Mutations in a minibinder against bacterial ribosome-binding factor A

The binder covers a surface of ribosome-binding factor A that runs from a helix near the N terminus, across several strands and an adjoining loop, to the C-terminal helix. The binder has 65 residues and lays two helices over this surface. All structures and binding effects described here are computed, not measured, and may be mistaken.

Target sequence: MANSKRQNRISEEIRKKVSNMLLLEMDIPEFKFVTISSVKISPDLSYCTIFYNIMERGPYSKNEIERLFTINRKRIRQNLSKKLNIKMTPELKFIYDDTLDKAMVIESLLKGLNNKES

Starting binder sequence: DEEIIDFIDELLDLLEIQIDGASEQIEVIIKNDKNDKRILREAIKFYKEILRMYDALKKLRKEIQ

Structure prediction before any mutation:
């Protein structure tokens, strides 16, 4: 079982290596418009959740990016295993980070409430 | 009102993480001359959109307390 300091270090290493891989190594144009926002690894290092965002002005939809992660999950894990110095590369899950979407909704609602007079 | 403020505070914390990630991504793009100019332009726009949202939510939070 890894402590939280080791988990954070491994999570940060995965974040950086996956970010660079998507931008520089996979030759998949859609992935170049993806930002990895955070990575959370399970305490036993068996499972890893990768949160991502998509540049709004990019040419590709959320559904399209999600599909590409599903198709390429094993390839990404295999490339990651070559870059990590651990015995077992965790299983990967990619989750869209909707923080900016939620922020836009709240901003819109609060502007409606703060709109005193036109 | 307290529930909305707590939700905004959670969003602000998460946006800070996204700002850091977007800024780091821009640095990687700049360091690699092989990336085309379009990706850099869009990454900078995305970073600025996150910053604008962060600032907007901070201002709105102050206005509703």
């Amino acid at each position: 079982m890894a402590n939280s300091k080791r988990q954070n270090r491994i999570s940060e290493e995965i974040r950086k290596k996956v970010s660079n891989m998507l931008l520089l190594e996979m030759d998949i144009p859609e992935f170049k418009f993806v930002t990895i926002s955070s990575v959370k690894i399970s305490p036993d290092l068996s499972y890893c959740t990768i949160f991502y965002n998509i540049m709004e002005r990019g040419p590709y939809s959320k559904n399209e990016i999600e599909r590409l992660f599903t198709i390429n999950r094993k390839r990404i894990r295999q490339n990651l295993s070559k870059k990590l110095n651990i015995k077992m590369t965790p299983e990967l899950k990619f989750i869209y980070d909707d923080t900016l979407d939620k922020a836009m909704v709240i901003e819109s609602l609060l502007k409606g409430l703060n709109n005193k007079e036109s | 009102d307290e529930e909305i403020i707590d939700f905004i505070d959670e969003l602000l914390d998460l946006l800070e993480i996204q700002i850091d990630g977007a800024s780091e991504q821009i640095e990687v793009i700049i360091k690699n001359d092989k990336n085309d100019k379009r990706i850099l332009r869009e990454a900078i726009k995305f970073y600025k959109e996150i910053l604008r949202m962060y600032d907007a939510l901070k201002k709105l939070r102050k206005e509703i307390q």

Mutations are always in the binder, and residues of the target are identified as such. Each mutant is built on and compared with the reference, meaning the best design so far, which is initially the starting binder.

With G21A and F46Q, the binder is predicted to bind the target more avidly. In helix 1, G21 only grazes target T35, whereas alanine adds a methyl group against target S37 and generally favors a helix. In helix 2, F46 lies across target N53, I54 and M55, and the smaller, polar glutamine keeps only M55. The gain may come from the alanine, from a better match of glutamine to a partly polar site, or from both. This mutant becomes the reference.

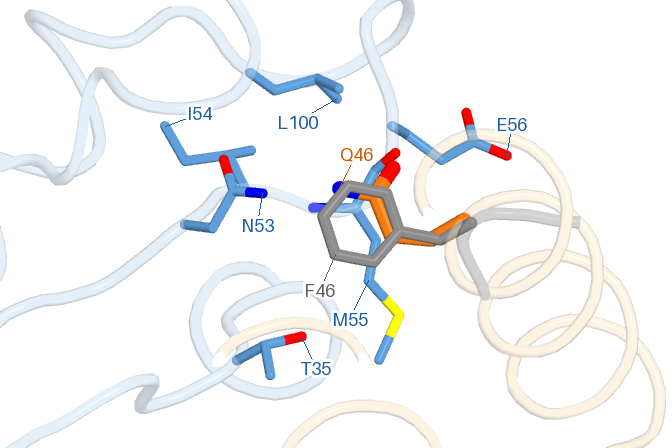
F46Q beside target T35, N53, I54, M55, E56 and L100, with the old side chain in gray, the new one in orange and target residues in blue. In every panel, a dashed line is a polar contact in that particular model; the text goes by what most predictions agree on, which may be fewer bonds.

The combination of F7M, Q25E and Q46W is expected to weaken the complex. M7 largely gives up the contact that F7 makes with target I106. E25 keeps a hydrogen bond to target T35 and meets target M55, but loses the bond to the target V34 backbone, plausibly because glutamate lacks the amide donor of glutamine. W46 extends to target N53 and L100, while binder L15 loses L100. The added bulk apparently does not offset these losses, and the reference stands.

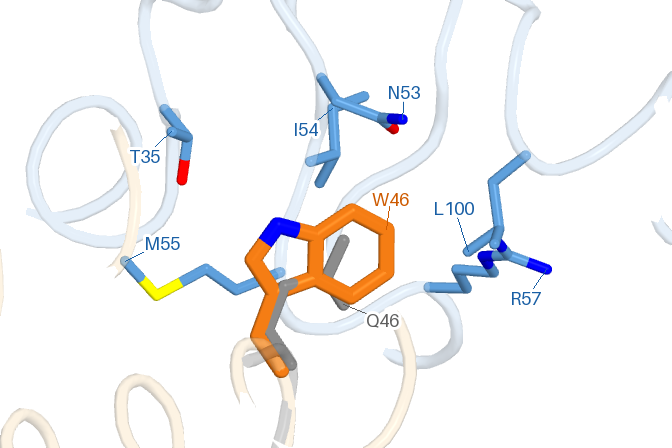
Q46W with target T35, N53, I54, M55, R57 and L100.

For the mutant carrying L14K, M53I and A56S, computed binding is stronger than that of the reference. K14 rests against target T99, as leucine does. In helix 2, I53 retains target L100, A103 and M104 but releases E107, and S56 hydrogen-bonds to that glutamate, which alanine only brushes. Binder L15, E49 and I50 also gain contacts with target A103, M104 and L100, respectively. A closer fit to the C-terminal helix is a likely explanation, although no single mutation can be credited. All three are carried forward in the new reference.

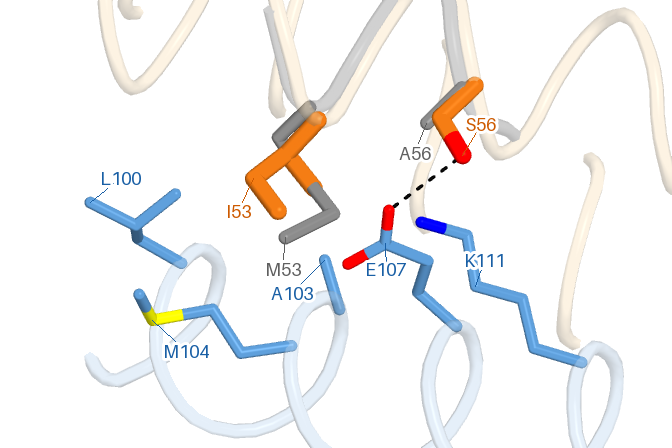
M53I and A56S with target L100, A103, M104, E107 and K111.

The predicted effect of V28W with L57M is to reduce binding. V28 sits against target L23, a hydrophobic pairing that is lost when the much larger tryptophan meets target N20 instead. M57 keeps target I106 and E107 but loses A103, and binder L11 parts from target I106. Either mutation could be loosening the nonpolar packing, and neither is kept.

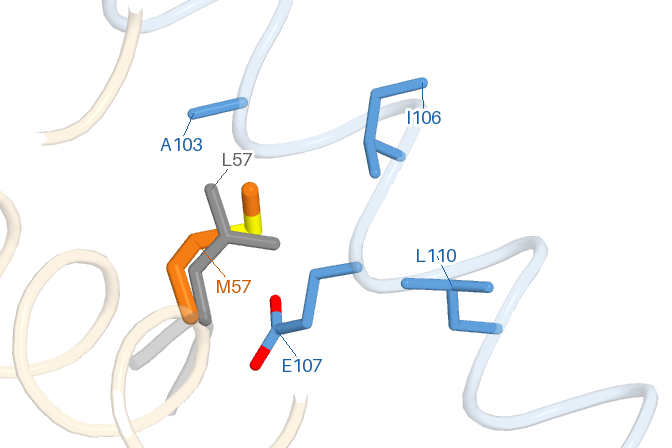
L57M with target A103, I106, E107 and L110.

With D20K and K45R applied, modelled binding is essentially maintained. Position 20 has no lasting contact with the target in either form, which may be why its charge can be reversed. R45, unlike lysine, reaches target R57, but any benefit of that contact may be cancelled by the proximity of like charges. Binder E49 also loses target M104. The reference is unchanged.

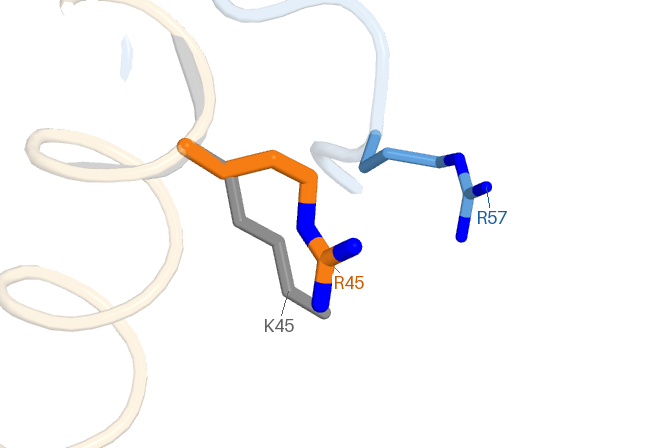
K45R with target R57.

The binder bearing I8N, L15F and E42A is predicted to engage the target far less tightly than the reference does. Polar N8 abandons the contact of I8 with target I106. F15 keeps target T99, L100 and A103, yet binder L11 loses target K102 and I106, and binder I53 loses target L100, as though the larger ring props the helices apart. A42 retains target F33 and adds M55. The disturbance seems to center on helix 1, and the mutant is discarded.

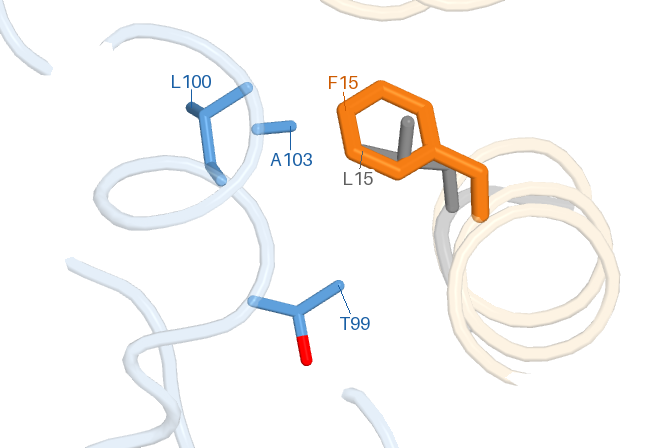
L15F with target T99, L100 and A103.

With I8L, Q25W and R38E, the binder is expected to bind much less avidly. L8 only skims target I106 and L110. W25 spreads over target S19, L23, T35 and M55 but forfeits the hydrogen bonds of glutamine to target V34 and T35. E38 loses the contact of arginine with target P59, and binder E42 and A43 come away from target F33 and M55. The tryptophan may displace its neighbors, though its effect is not isolated. The reference is retained.

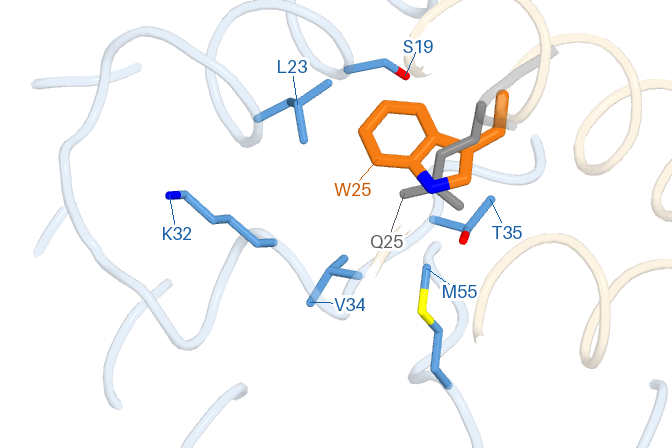
Q25W with target S19, L23, K32, V34, T35 and M55.

Together, L11G, E24R and Q46R are expected to weaken the complex severely. Glycine removes the side chain that lies against target K102 and I106. E24 forms salt bridges with target R15 and K16, whereas R24 loses both and sets a positive charge beside R15. R46 touches target T35, N53 and M55 but lacks the hydrogen bond that Q46 makes to the target E56 backbone in the current reference. Each is a plausible liability, and none is adopted.

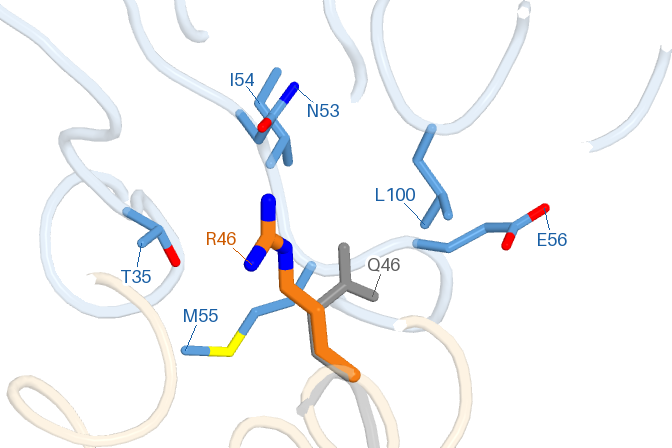
Q46R with target T35, N53, I54, M55, E56 and L100.

For the I39L, E42A mutant, predicted binding is on par with that of the reference. At the start of helix 2, L39 keeps target K32 and F33 and adds M55. A42 holds target F33 and gains M55 and R57, and binder D33 forms a salt bridge with target K32. The extra contacts bring no evident benefit, and the carboxylate of E42 appears dispensable. The reference remains in place.

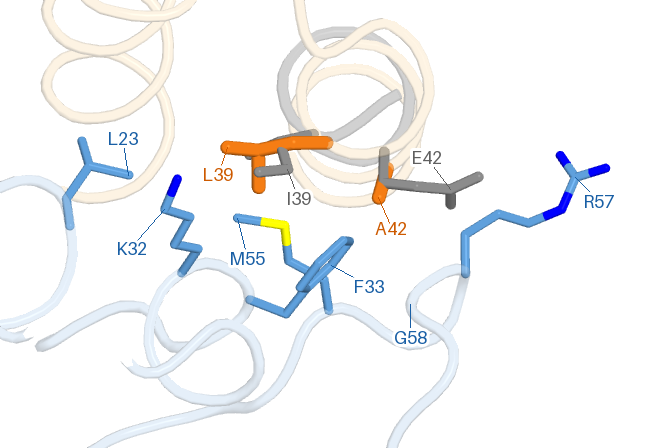
I39L and E42A with target L23, K32, F33, M55, R57 and G58.

In the model, E24D, I29V and Q46M together reduce binding. The shorter D24 keeps the salt bridge to target R15 but no longer reaches K16, and it stays near the like charge of target E12. V29 still meets target L23. M46 lies against target N53 and M55 but cannot replace the hydrogen bond from glutamine to the target E56 backbone. The lost polar interactions offer the simplest explanation, and the mutant is set aside.

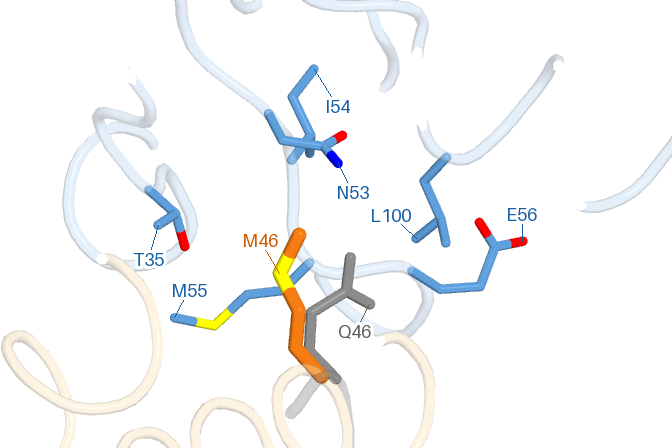
Q46M with target T35, N53, I54, M55, E56 and L100.

With L11E, Q18A and I39T applied, predicted binding is greatly reduced. E11 puts a charge against hydrophobic target I106 and loses K102, while binder I8 shifts from target I106 to L110. A18 cannot form the hydrogen bond of Q18 to target D97, and T39 keeps target K32 but loses F33. With separate parts of the interface affected, the cost cannot be apportioned. The reference is kept.

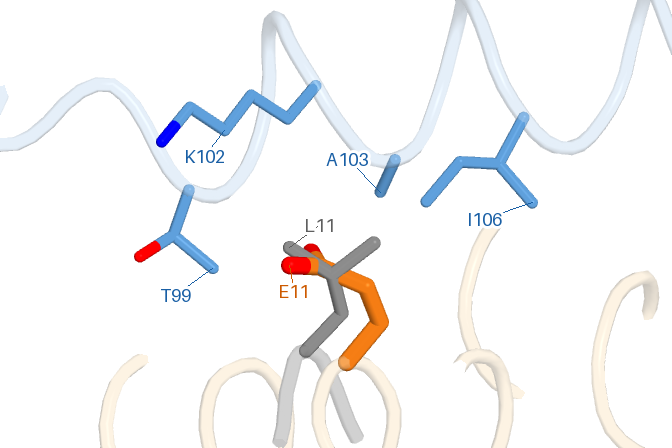
L11E with target T99, K102, A103 and I106.

The binder bearing L11Q and E42R is computed to engage the target far less tightly than the reference does. Q11 touches target I106 but loses K102, and binder I8 again slips to target L110. R42 keeps target F33 and adds a hydrogen bond to the target R57 backbone. Because position 42 loses no contact, the polar residue at position 11 is the likelier cause, suggesting that even an uncharged amide substitutes poorly for leucine. Neither mutation is retained.

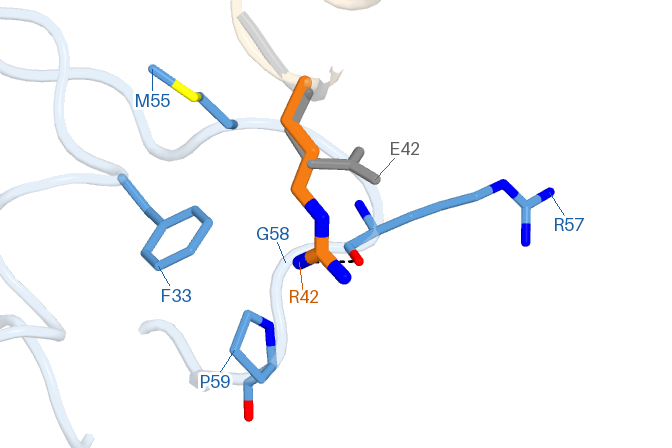
E42R with target F33, M55, R57, G58 and P59.

With D20K and I39L, the binder is predicted to bind much as before. K20 stays clear of the target. L39 again adds target M55 to K32 and F33, and the salt bridge from binder D33 to target K32 reappears. Leucine and isoleucine seem to cover this patch about equally well, and the reference stands.

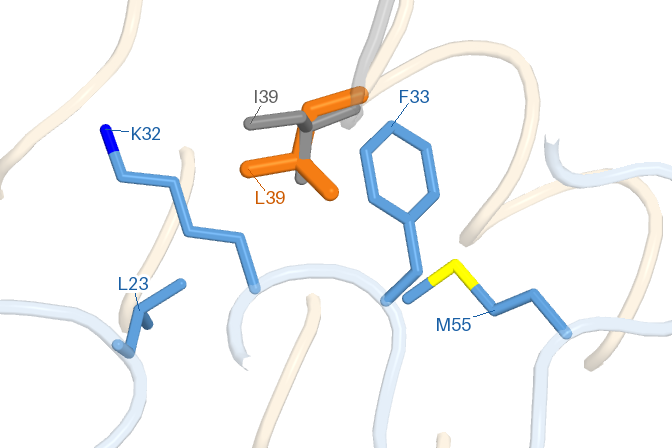
I39L with target L23, K32, F33 and M55.

The set K14S, L15P and A43V is expected to weaken the complex greatly. S14 loses target T99, and P15 gives up target T99, L100 and A103. Proline also lacks the backbone NH that a helix needs, so it may distort helix 1. V43 keeps the contact of alanine with target M55, but binder E49 and I53 lose target M104 and L100, suggesting that the disruption reaches helix 2. The mutant is not carried forward.

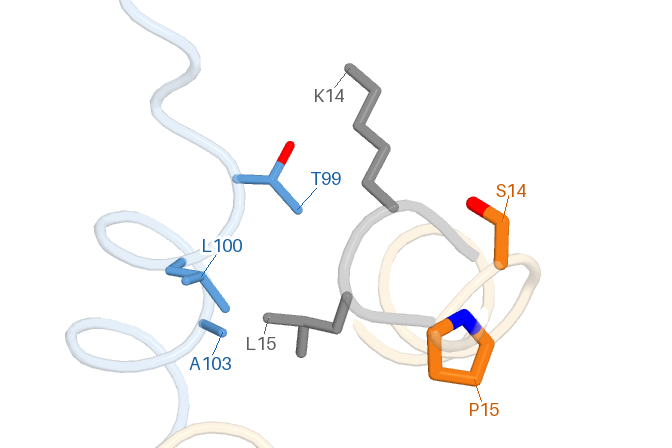
L15P and K14S with target T99, L100 and A103.

For the mutant with I8L, L11T and N35P, modelled binding is weaker than that of the reference. L8 moves from target I106 to L110, and the smaller T11 touches target A103 and I106 but not K102. Binder L60 also loses target E107. Position 35, in the binder loop, stays away from the target as either residue. Poorer hydrophobic coverage around target I106 is a reasonable inference, and the reference is unchanged.

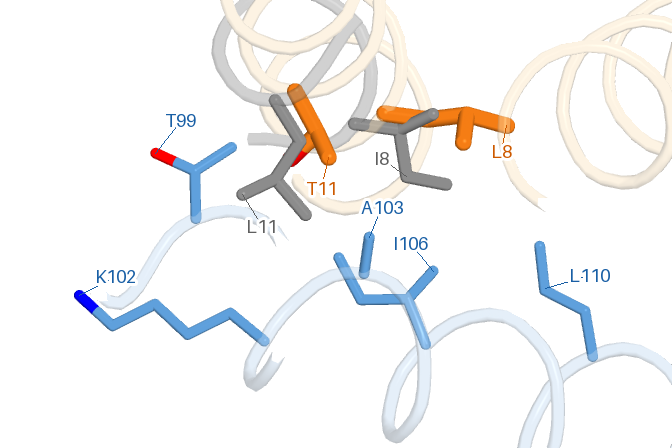
L11T and I8L with target T99, K102, A103, I106 and L110.

The predicted effect of I39L with Y54F is to leave binding about as it was. L39 once more reaches target M55, accompanied by the salt bridge between binder D33 and target K32. Position 54 makes no steady contact with or without its hydroxyl group, consistent with the neutral result. Neither mutation enters the reference.

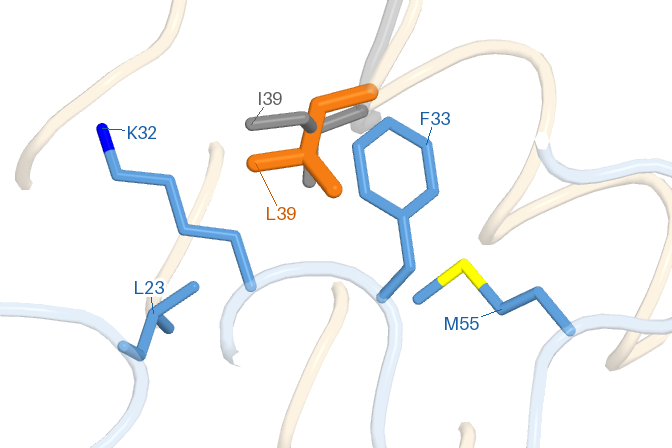
I39L with target L23, K32, F33 and M55.

With R38V and E42Y applied, computed binding is roughly maintained. V38 loses target P59, while Y42 keeps target F33 and extends along the loop to R57 and G58. Binder L57 loses target A103. The gains and losses may balance, or this edge of the interface may simply contribute little. The reference is retained.

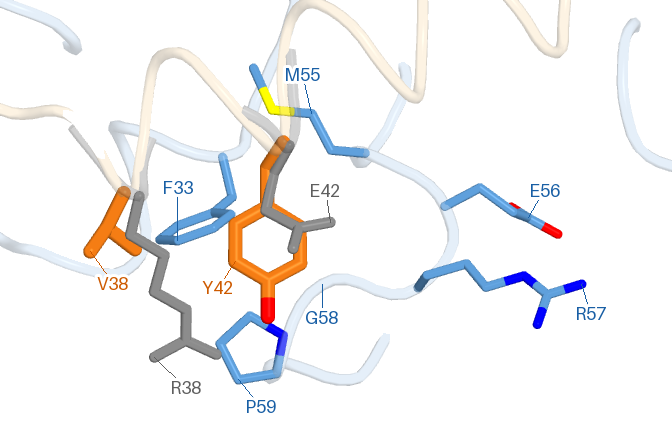
E42Y and R38V with target F33, M55, E56, R57, G58 and P59.

The binder bearing Q18Y, R38Y and L57F is predicted to engage the target far less tightly than the reference does. Y18 trades the hydrogen bond to target D97 for one to N53 and presses against target T35, S37 and L100. Y38 moves from target P59 to F33, and F57 keeps target A103, I106 and E107. However, binder I8 and L11 both lose target I106, and L11 also loses K102. The larger rings may push helix 1 out of position, and the mutant is discarded.

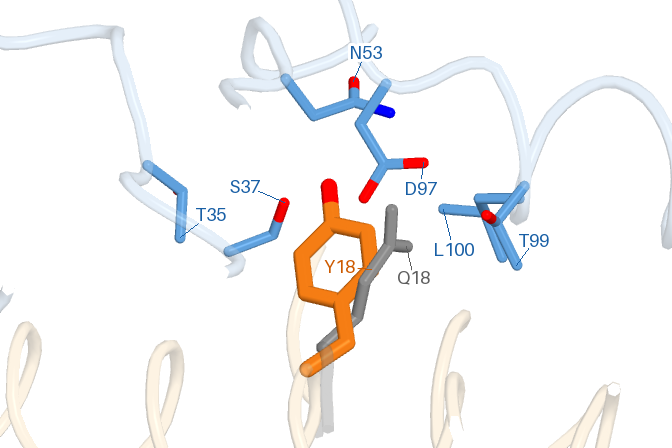
Q18Y with target T35, S37, N53, D97, T99 and L100.

The best design overall is therefore the reference carrying L14K, G21A, F46Q, M53I and A56S. It is predicted to bind far better than the starting binder, and its interface is modelled with confidence.

Final binder sequence: DEEIIDFIDELLDKLEIQIDAASEQIEVIIKNDKNDKRILREAIKQYKEILRIYDSLKKLRKEIQ

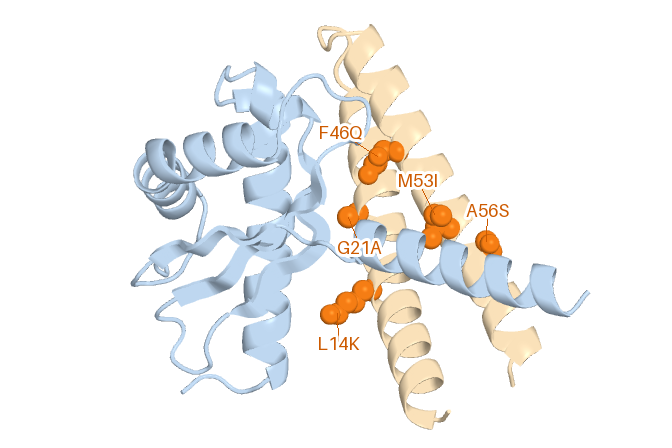
The whole final complex, with the target in pale blue, the binder in pale orange and side chains that differ from the start as orange spheres.

The predictions favor close hydrophobic coverage of the target's C-terminal helix, from T99 to L110, by binder F7, I8, L11, L15, I50, I53, L57 and L60. Leucine at position 11 has the most consistent support, since every mutant with a smaller or more polar residue there fares worse, although always alongside other mutations. Elsewhere, the favored design places binder V28 and I29 against target L23, isoleucine or leucine at position 39 against target F33, and a small alanine at position 21 against target S37.

Among polar groups, the predictions favor glutamines at binder positions 18, 25 and 46, which hydrogen-bond to target D97, to V34 and T35, and to the E56 backbone, respectively. They also favor a glutamate at position 24, long enough to reach both target R15 and K16, and a serine at position 56 for target E107. Binder positions 20, 38, 42, 45 and 54 appear to tolerate at least some substitutions. The predictions argue against proline within helix 1, positive charge at position 24, and new aromatic bulk at positions 15, 18, 25, 28, 46 and 57, where new contacts tend to come with the loss of existing ones.